# A nanobody against a virion structural protein

The surface we are looking at belongs to a virion structural protein. Our nanobody covers a group of its strands and the loops around them, where hydrophobic side chains lie among polar and charged ones.

The target sequence: MTPYDAFQDWLASILGEGYQYSRGMWVDHPSLDSAFIAAIQQTGGPPTQVDIRRLRFKVILLGPKGVRKHVVDVGNSIETLAQAALGDSVPCGAASVRAIGAPIGPGYTTENRAWYSLDLEVLY

The starting nanobody: EVQLVESGGGVVQPGGSLRLSCAASGFTKRIDEMYWYRQAAGIERELIASILYNGVTDYVDSVKGRFTISRDNSENTMYLQMNSLRAEDTGLYYCAAEVLNIDGGVTLDSYWGQGTLVTVSS

Computed backbone of the complex, before any changes:
Amino acid sequence: MTPYDAFQDWLASILGEGYQYSRGMWVDHPSLDSAFIAAIQQTGGPPTQVDIRRLRFKVILLGPKGVRKHVVDVGNSIETLAQAALGDSVPCGAASVRAIGAPIGPGYTTENRAWYSLDLEVLY
Amino acid sequence: EVQLVESGGGVVQPGGSLRLSCAASGFTKRIDEMYWYRQAAGIERELIASILYNGVTDYVDSVKGRFTISRDNSENTMYLQMNSLRAEDTGLYYCAAEVLNIDGGVTLDSYWGQGTLVTVSS
């Protein structure tokens, strides 16, 4: 299991059922119009050879297309994630997880998806 | 055209200070995060500091307490204040920026400057 897969499994354990997961660079598609999306991108320009155990992930949670009222649901989800990052649960094989700053949002895409994001650091 | 332009590099004695600037121009979307990297001769470019749009910062251990990253979102400019410089800080310093595009999908677009040289020598 890769560190990315372990992080996604951890994230899914916190958010529960209801999010479709997308790796990094993703293009929206009509089949996703009614979906809640959790996009996971590795960010923060990795420390190259200095500390390969430190990984950063940006989690972007988006609501369904065209339904701005779901900003409340997405906001609750990102806050649940932020609280989980303060707790004892960590991705499989990780020593720790922590949020880097507060959630960013709310925002709305031109397709009227509500969104929030949160940056997390995982030490292995 | 999107550009990142570094300035403020130069020659300084050990223990000295320099302030680097990175001016960003041509960006139509908010720059989500900005970074300073450095590259010494013969080694790979390393990330040394980062700053999120909301001002949250992070540093590698080797520069903590000596370097301070900051940004002015109204001017789209980032700074690196470097104090207590050491010979090991010599290198080419790069500005980098990431723009999160979430319209029509999710992409993370990266941009780099050309670098500014810092030489710490007696």

Every structure and binding outcome here is a computational estimate, and none has been measured. Residues are numbered sequentially along each chain, without an antibody numbering scheme.

Of the nanobody's three binding loops, CDR1 starts with salt bridges to the target's Arg56 and Lys58, CDR2 lies by target Arg98 and Ile100, and CDR3 pairs its backbone with target Trp26 and Asp28. In each round, a script makes substitutions in the best design so far, which we call the reference.

Round 1. After I102S, in CDR3, the predicted affinity for the target is lower. The isoleucine rests against the target's Thr109 and Trp115, whereas the serine variant cannot be placed reliably on the target. A small polar side chain is probably a poor partner for that aromatic ring. We keep the starting design.

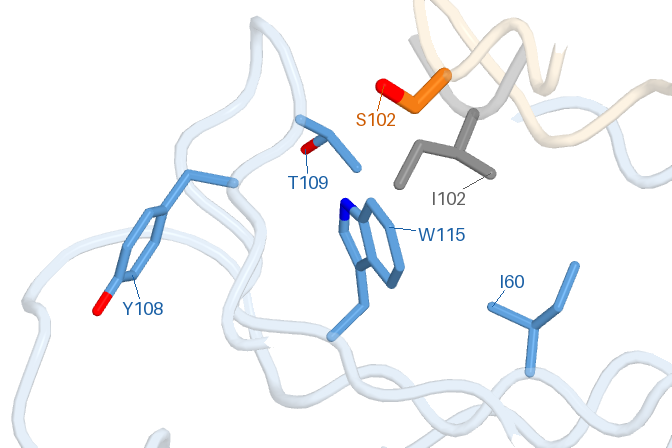
I102S beside target Ile60, Thr109 and Trp115, with the old side chain in gray, the new one in orange and target residues in blue. These views use one predicted model apiece and draw its polar contacts as dashes; the text follows the consensus of the predictions, so the two can differ.

Round 2. It would seem that I102V leaves predicted affinity about where it was. Valine is a carbon shorter but still reaches target Thr109 and Trp115, which suggests that hydrophobic character matters more here than exact length. The reference stays as it is.

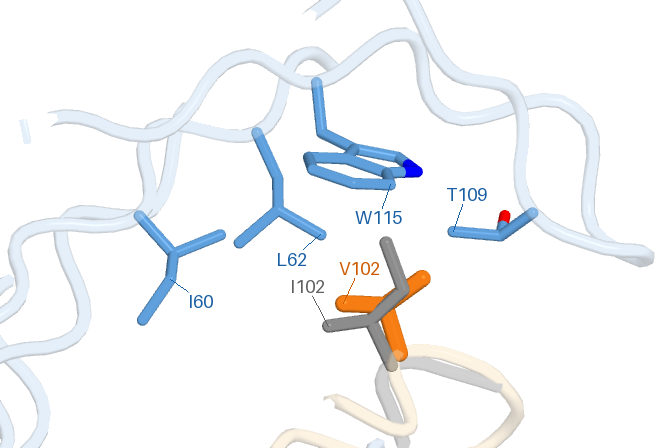
I102V among target Ile60, Leu62, Thr109 and Trp115.

Round 3. For S110F, in CDR3, the prediction is improved binding relative to the reference. Serine has no steady partner, while phenylalanine lies against the target's Gly45 and Pro46. An exposed backbone and a proline ring plausibly make a good seat for a flat aromatic group. The binder's Glu98 and Leu108 also gain contacts, with target Thr43 and Gln41 respectively. This becomes our reference.

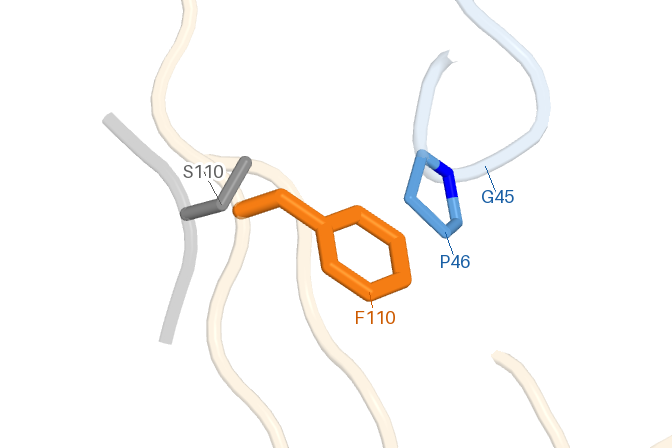
S110F with target Gly45 and Pro46.

Round 4. After V56T and D58S in CDR2, together with L100V in CDR3, the computed affinity is lower. Binder residue 56 now only grazes target Gly101, residue 58 trades its salt bridge with target Arg98 for a hydrogen bond, and residue 100 shifts from target Ile60 to Lys58. Losing either charge pairing or hydrophobic surface could matter, but we cannot separate the three substitutions. None is kept.

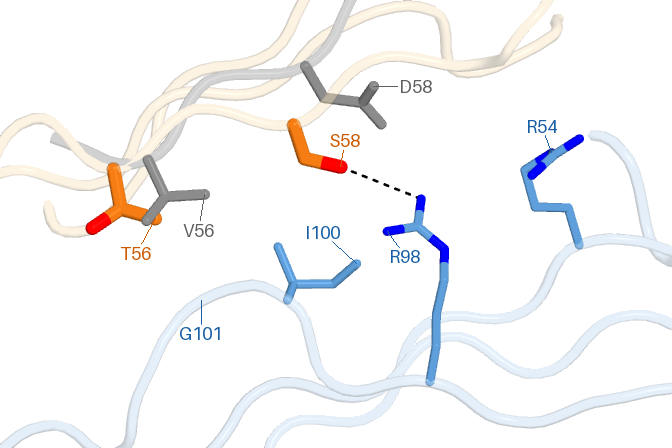
D58S and V56T near target Arg54, Arg98, Ile100 and Gly101.

Round 5. It would seem that Y35Q in CDR1, with E98N and V106M in CDR3, leaves modelled affinity far lower. The binder's Tyr35 loses its hydrogen bond to the backbone of target Gly44, and its residue 98 comes away from target Thr43. Methionine preserves the backbone pairing with target Trp26 but exchanges Ala39 and Gln41 for Ile60 and Leu62. A looser hold around target Gly44 may contribute, though no substitution is isolated. The reference stands.

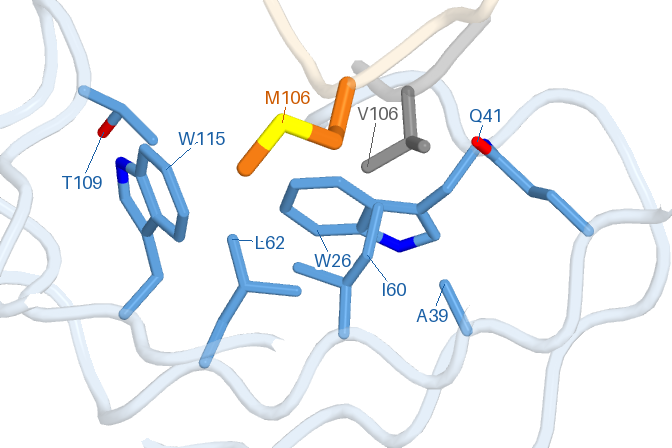
V106M among target Trp26, Ala39, Gln41, Ile60 and Leu62.

Round 6. For D32Y and Y35P in CDR1, plus S50Q in CDR2, the call is greatly weakened predicted binding. In the reference, binder Asp32 forms a salt bridge with target Lys58, Tyr35 bonds to target Gly44, and Ser50 just brushes target Arg56. The variant has no dependable binding geometry. It removes a charge and a hydrogen-bond donor, and proline may distort the backbone, so we have several suspects. We discard all three.

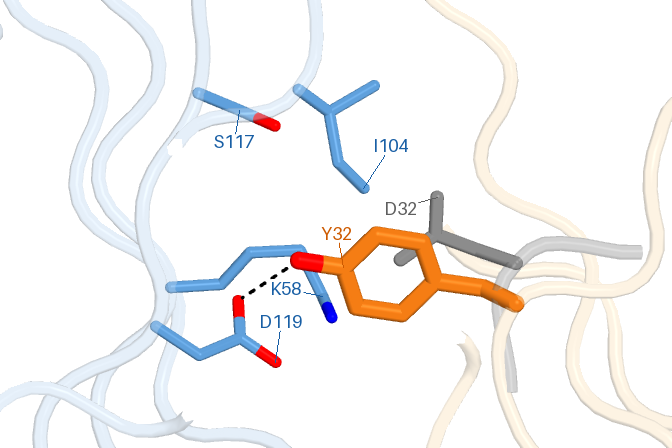
D32Y near target Lys58, Ile104, Ser117 and Asp119.

Round 7. After G104H, in CDR3, the expected affinity is lower. Histidine retains glycine's backbone hydrogen bonds to target Asp28 and Glu111, and adds another hydrogen bond and side-chain contact with Glu111. That looks attractive, so the local contacts do not explain the result. Elsewhere, binder Tyr35 loses its bond to target Gly44. The reference is unchanged.

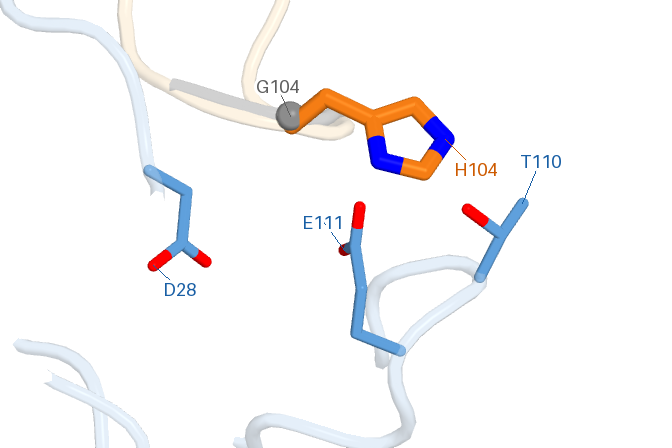
G104H with target Asp28, Thr110 and Glu111.

Round 8. It would seem that G105L, next along CDR3, leaves predicted affinity lower. Glycine skims target Trp26, Val27 and Asp28, while leucine leans on target Met25. Farther away, binder Tyr35 moves its hydrogen bond from target Gly44 to Gly45, binder Asp58 loses its salt bridge to target Arg98, and binder Glu98 leaves target Thr43. These shifts may outweigh the hydrophobic gain in this background. We stay with the reference.

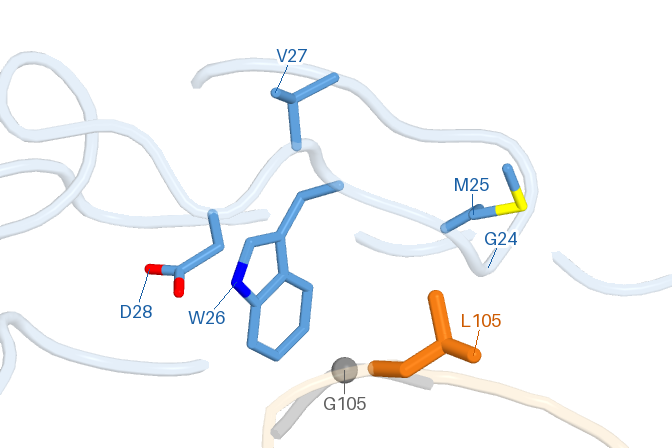
G105L beside the target stretch from Gly24 to Asp28.

Round 9. For I102V, G104H and G105L together, the prediction is improved binding relative to the reference. Valine keeps target Trp115 and exchanges Thr109 for the more hydrophobic Ile60 and Leu62. Histidine rests against target Glu111 without glycine's backbone bonds, and leucine meets target Met25. Binder Leu100 also gains contact with target Lys58 and Trp115. Recall that none of these substitutions helps alone, although valine's solo test predates S110F. The likely lesson is that neighbours in a loop change how one another fit. All three enter the reference.

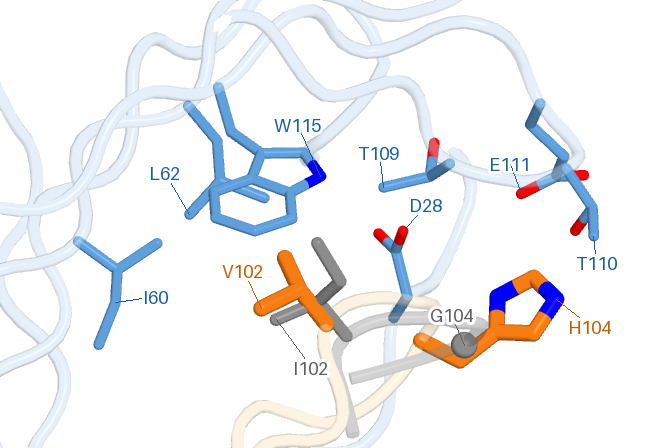
I102V and G104H with target Asp28, Ile60, Leu62, Glu111 and Trp115.

Round 10. After D103R, in CDR3, the computed affinity is far lower. Aspartate sits against target Thr110 and hydrogen-bonds to both its backbone and its side chain. Arginine hardly reaches target Thr109, Thr110 or Glu111. You might expect a positive charge to suit that glutamate, but a short, well-placed hydrogen-bond acceptor appears to be worth more. Aspartate stays.

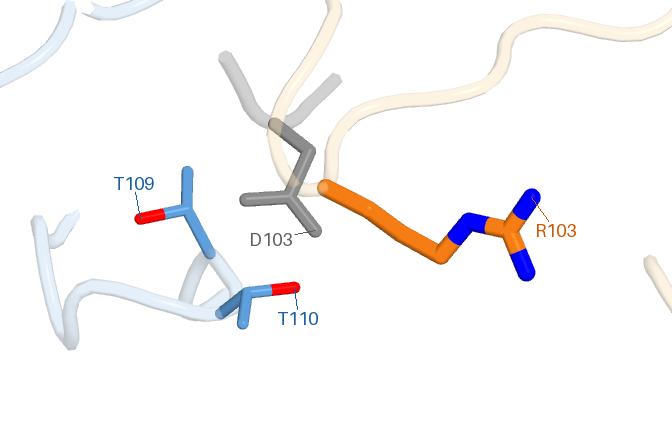
D103R beside target Thr109 and Thr110.

Round 11. It would seem that F110K leaves modelled affinity lower. The CDR3 phenylalanine covers target Gly45 and Pro46, whereas lysine, like the original serine, finds no lasting partner. Binder Tyr35 also loses its hydrogen bond to target Gly45. Both polar alternatives thus point to the value of a ring here, and we keep it.

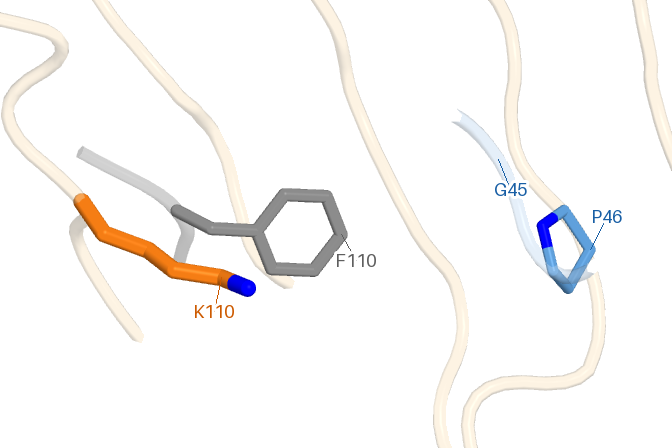
F110K with target Gly45 and Pro46.

Round 12. For K29F, in CDR1, the call is improved predicted binding. Lysine makes no consistent contact, but phenylalanine settles against target Trp115, probably burying more of that aromatic surface. Binder His104 regains its backbone pairing with target Asp28, and binder Glu98 bonds to the backbone of target Gly44, although some CDR3 contacts with target Ile60 and Leu62 disappear. We carry K29F forward.

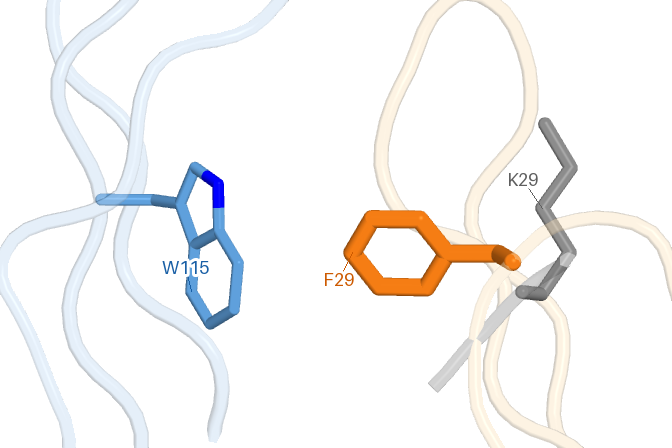
K29F beside target Trp115.

Round 13. After L108E, in CDR3, the expected affinity is far lower. Leucine lies against target Gln41, Thr43 and Lys58, with a backbone hydrogen bond to Gln41. With glutamate, no trustworthy arrangement emerges. Those neighbours are polar, but leucine presumably uses their carbon-rich parts, where stripping water from a charge would be costly even beside a lysine. Leucine stays.

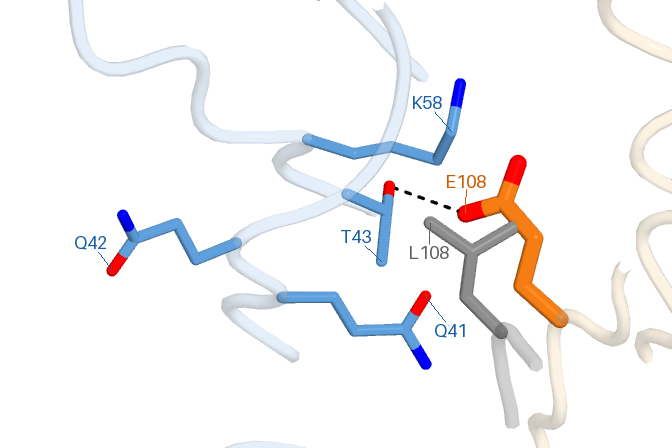
L108E among target Gln41, Gln42, Thr43 and Lys58.

Round 14. It would seem that T107M, in CDR3, leaves predicted affinity far lower. Both side chains touch target Met25, so that contact does not explain the drop. Binder Val102 loses target Ile60 and binder Leu105 loses target Val27, hinting that the compact, branched threonine helps position the loop. We retain it.

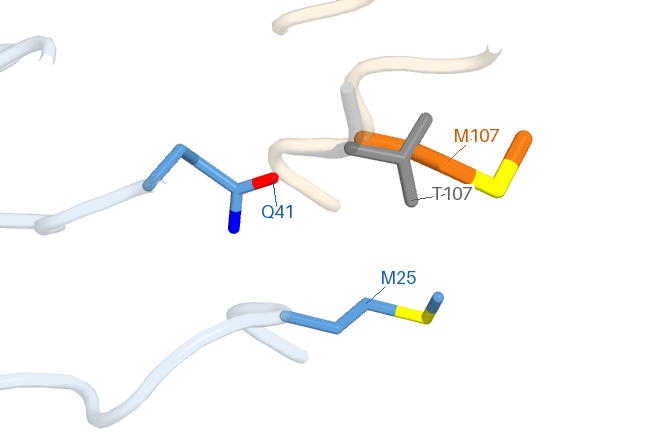
T107M near target Met25 and Gln41.

Round 15. For R30W, in CDR1, the prediction is weakened binding relative to the reference. Arginine lightly brushes target Ile104 and Trp115, and tryptophan makes fuller contact with Ile104. However, binder Asn54 loses that same isoleucine, while binder Leu108 and Trp112 lose target Lys58 and Gln49 respectively. The bulky ring may displace more than it adds, and it is not kept.

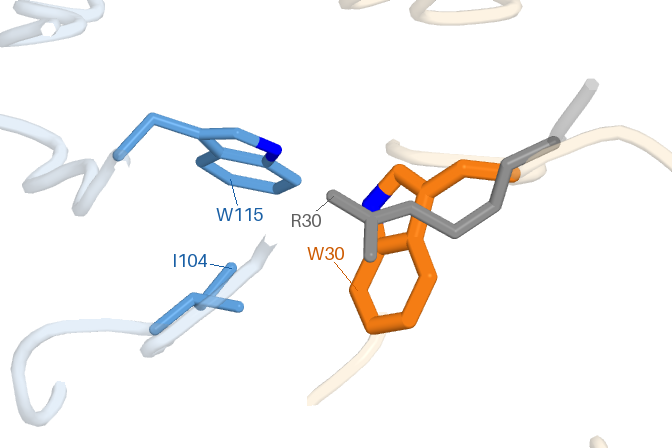
R30W with target Ile104 and Trp115.

Our best design is therefore the reference from round 12, carrying K29F, I102V, G104H, G105L and S110F. It is predicted to bind far better than the start, with a confidently modelled interface.

Its sequence: EVQLVESGGGVVQPGGSLRLSCAASGFTFRIDEMYWYRQAAGIERELIASILYNGVTDYVDSVKGRFTISRDNSENTMYLQMNSLRAEDTGLYYCAAEVLNVDHLVTLDFYWGQGTLVTVSS

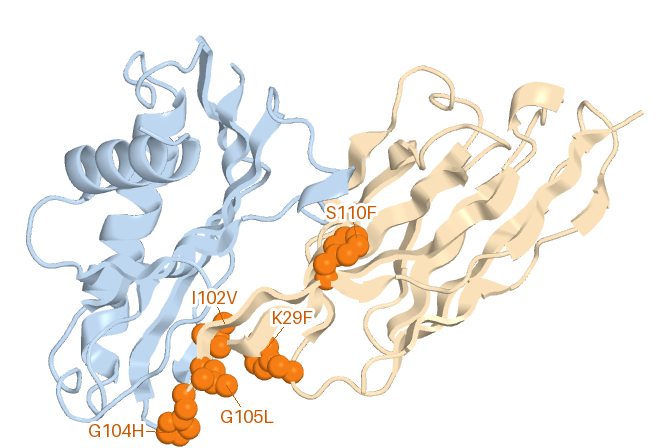
The whole final complex, with the target pale blue, the binder pale orange and the side chains that differ from the start as orange spheres.

So what does this target want from a binder? The predictions favor phenylalanine at binder position 29, against target Trp115, and at 110, over target Gly45 and Pro46. Within CDR3 they favor a branched hydrophobic residue at 102, aspartate at 103 to bond with target Thr110, threonine at 107 and leucine at 108. Histidine at 104 and leucine at 105 are favored only in combination, alongside valine at 102.

The modelled interface also uses binder Asp32 and Glu33 against target Lys58 and Arg56, binder Tyr35 and Glu98 along target Gly44 and Gly45, and the backbone of binder Val106 against target Trp26, though none of these is tested alone. The predictions argue against serine at binder position 102, a charge at 108 or 110, long replacements at 103 or 107, and tryptophan at 30. Throughout, they favor judging a new contact by what happens to the rest of the interface.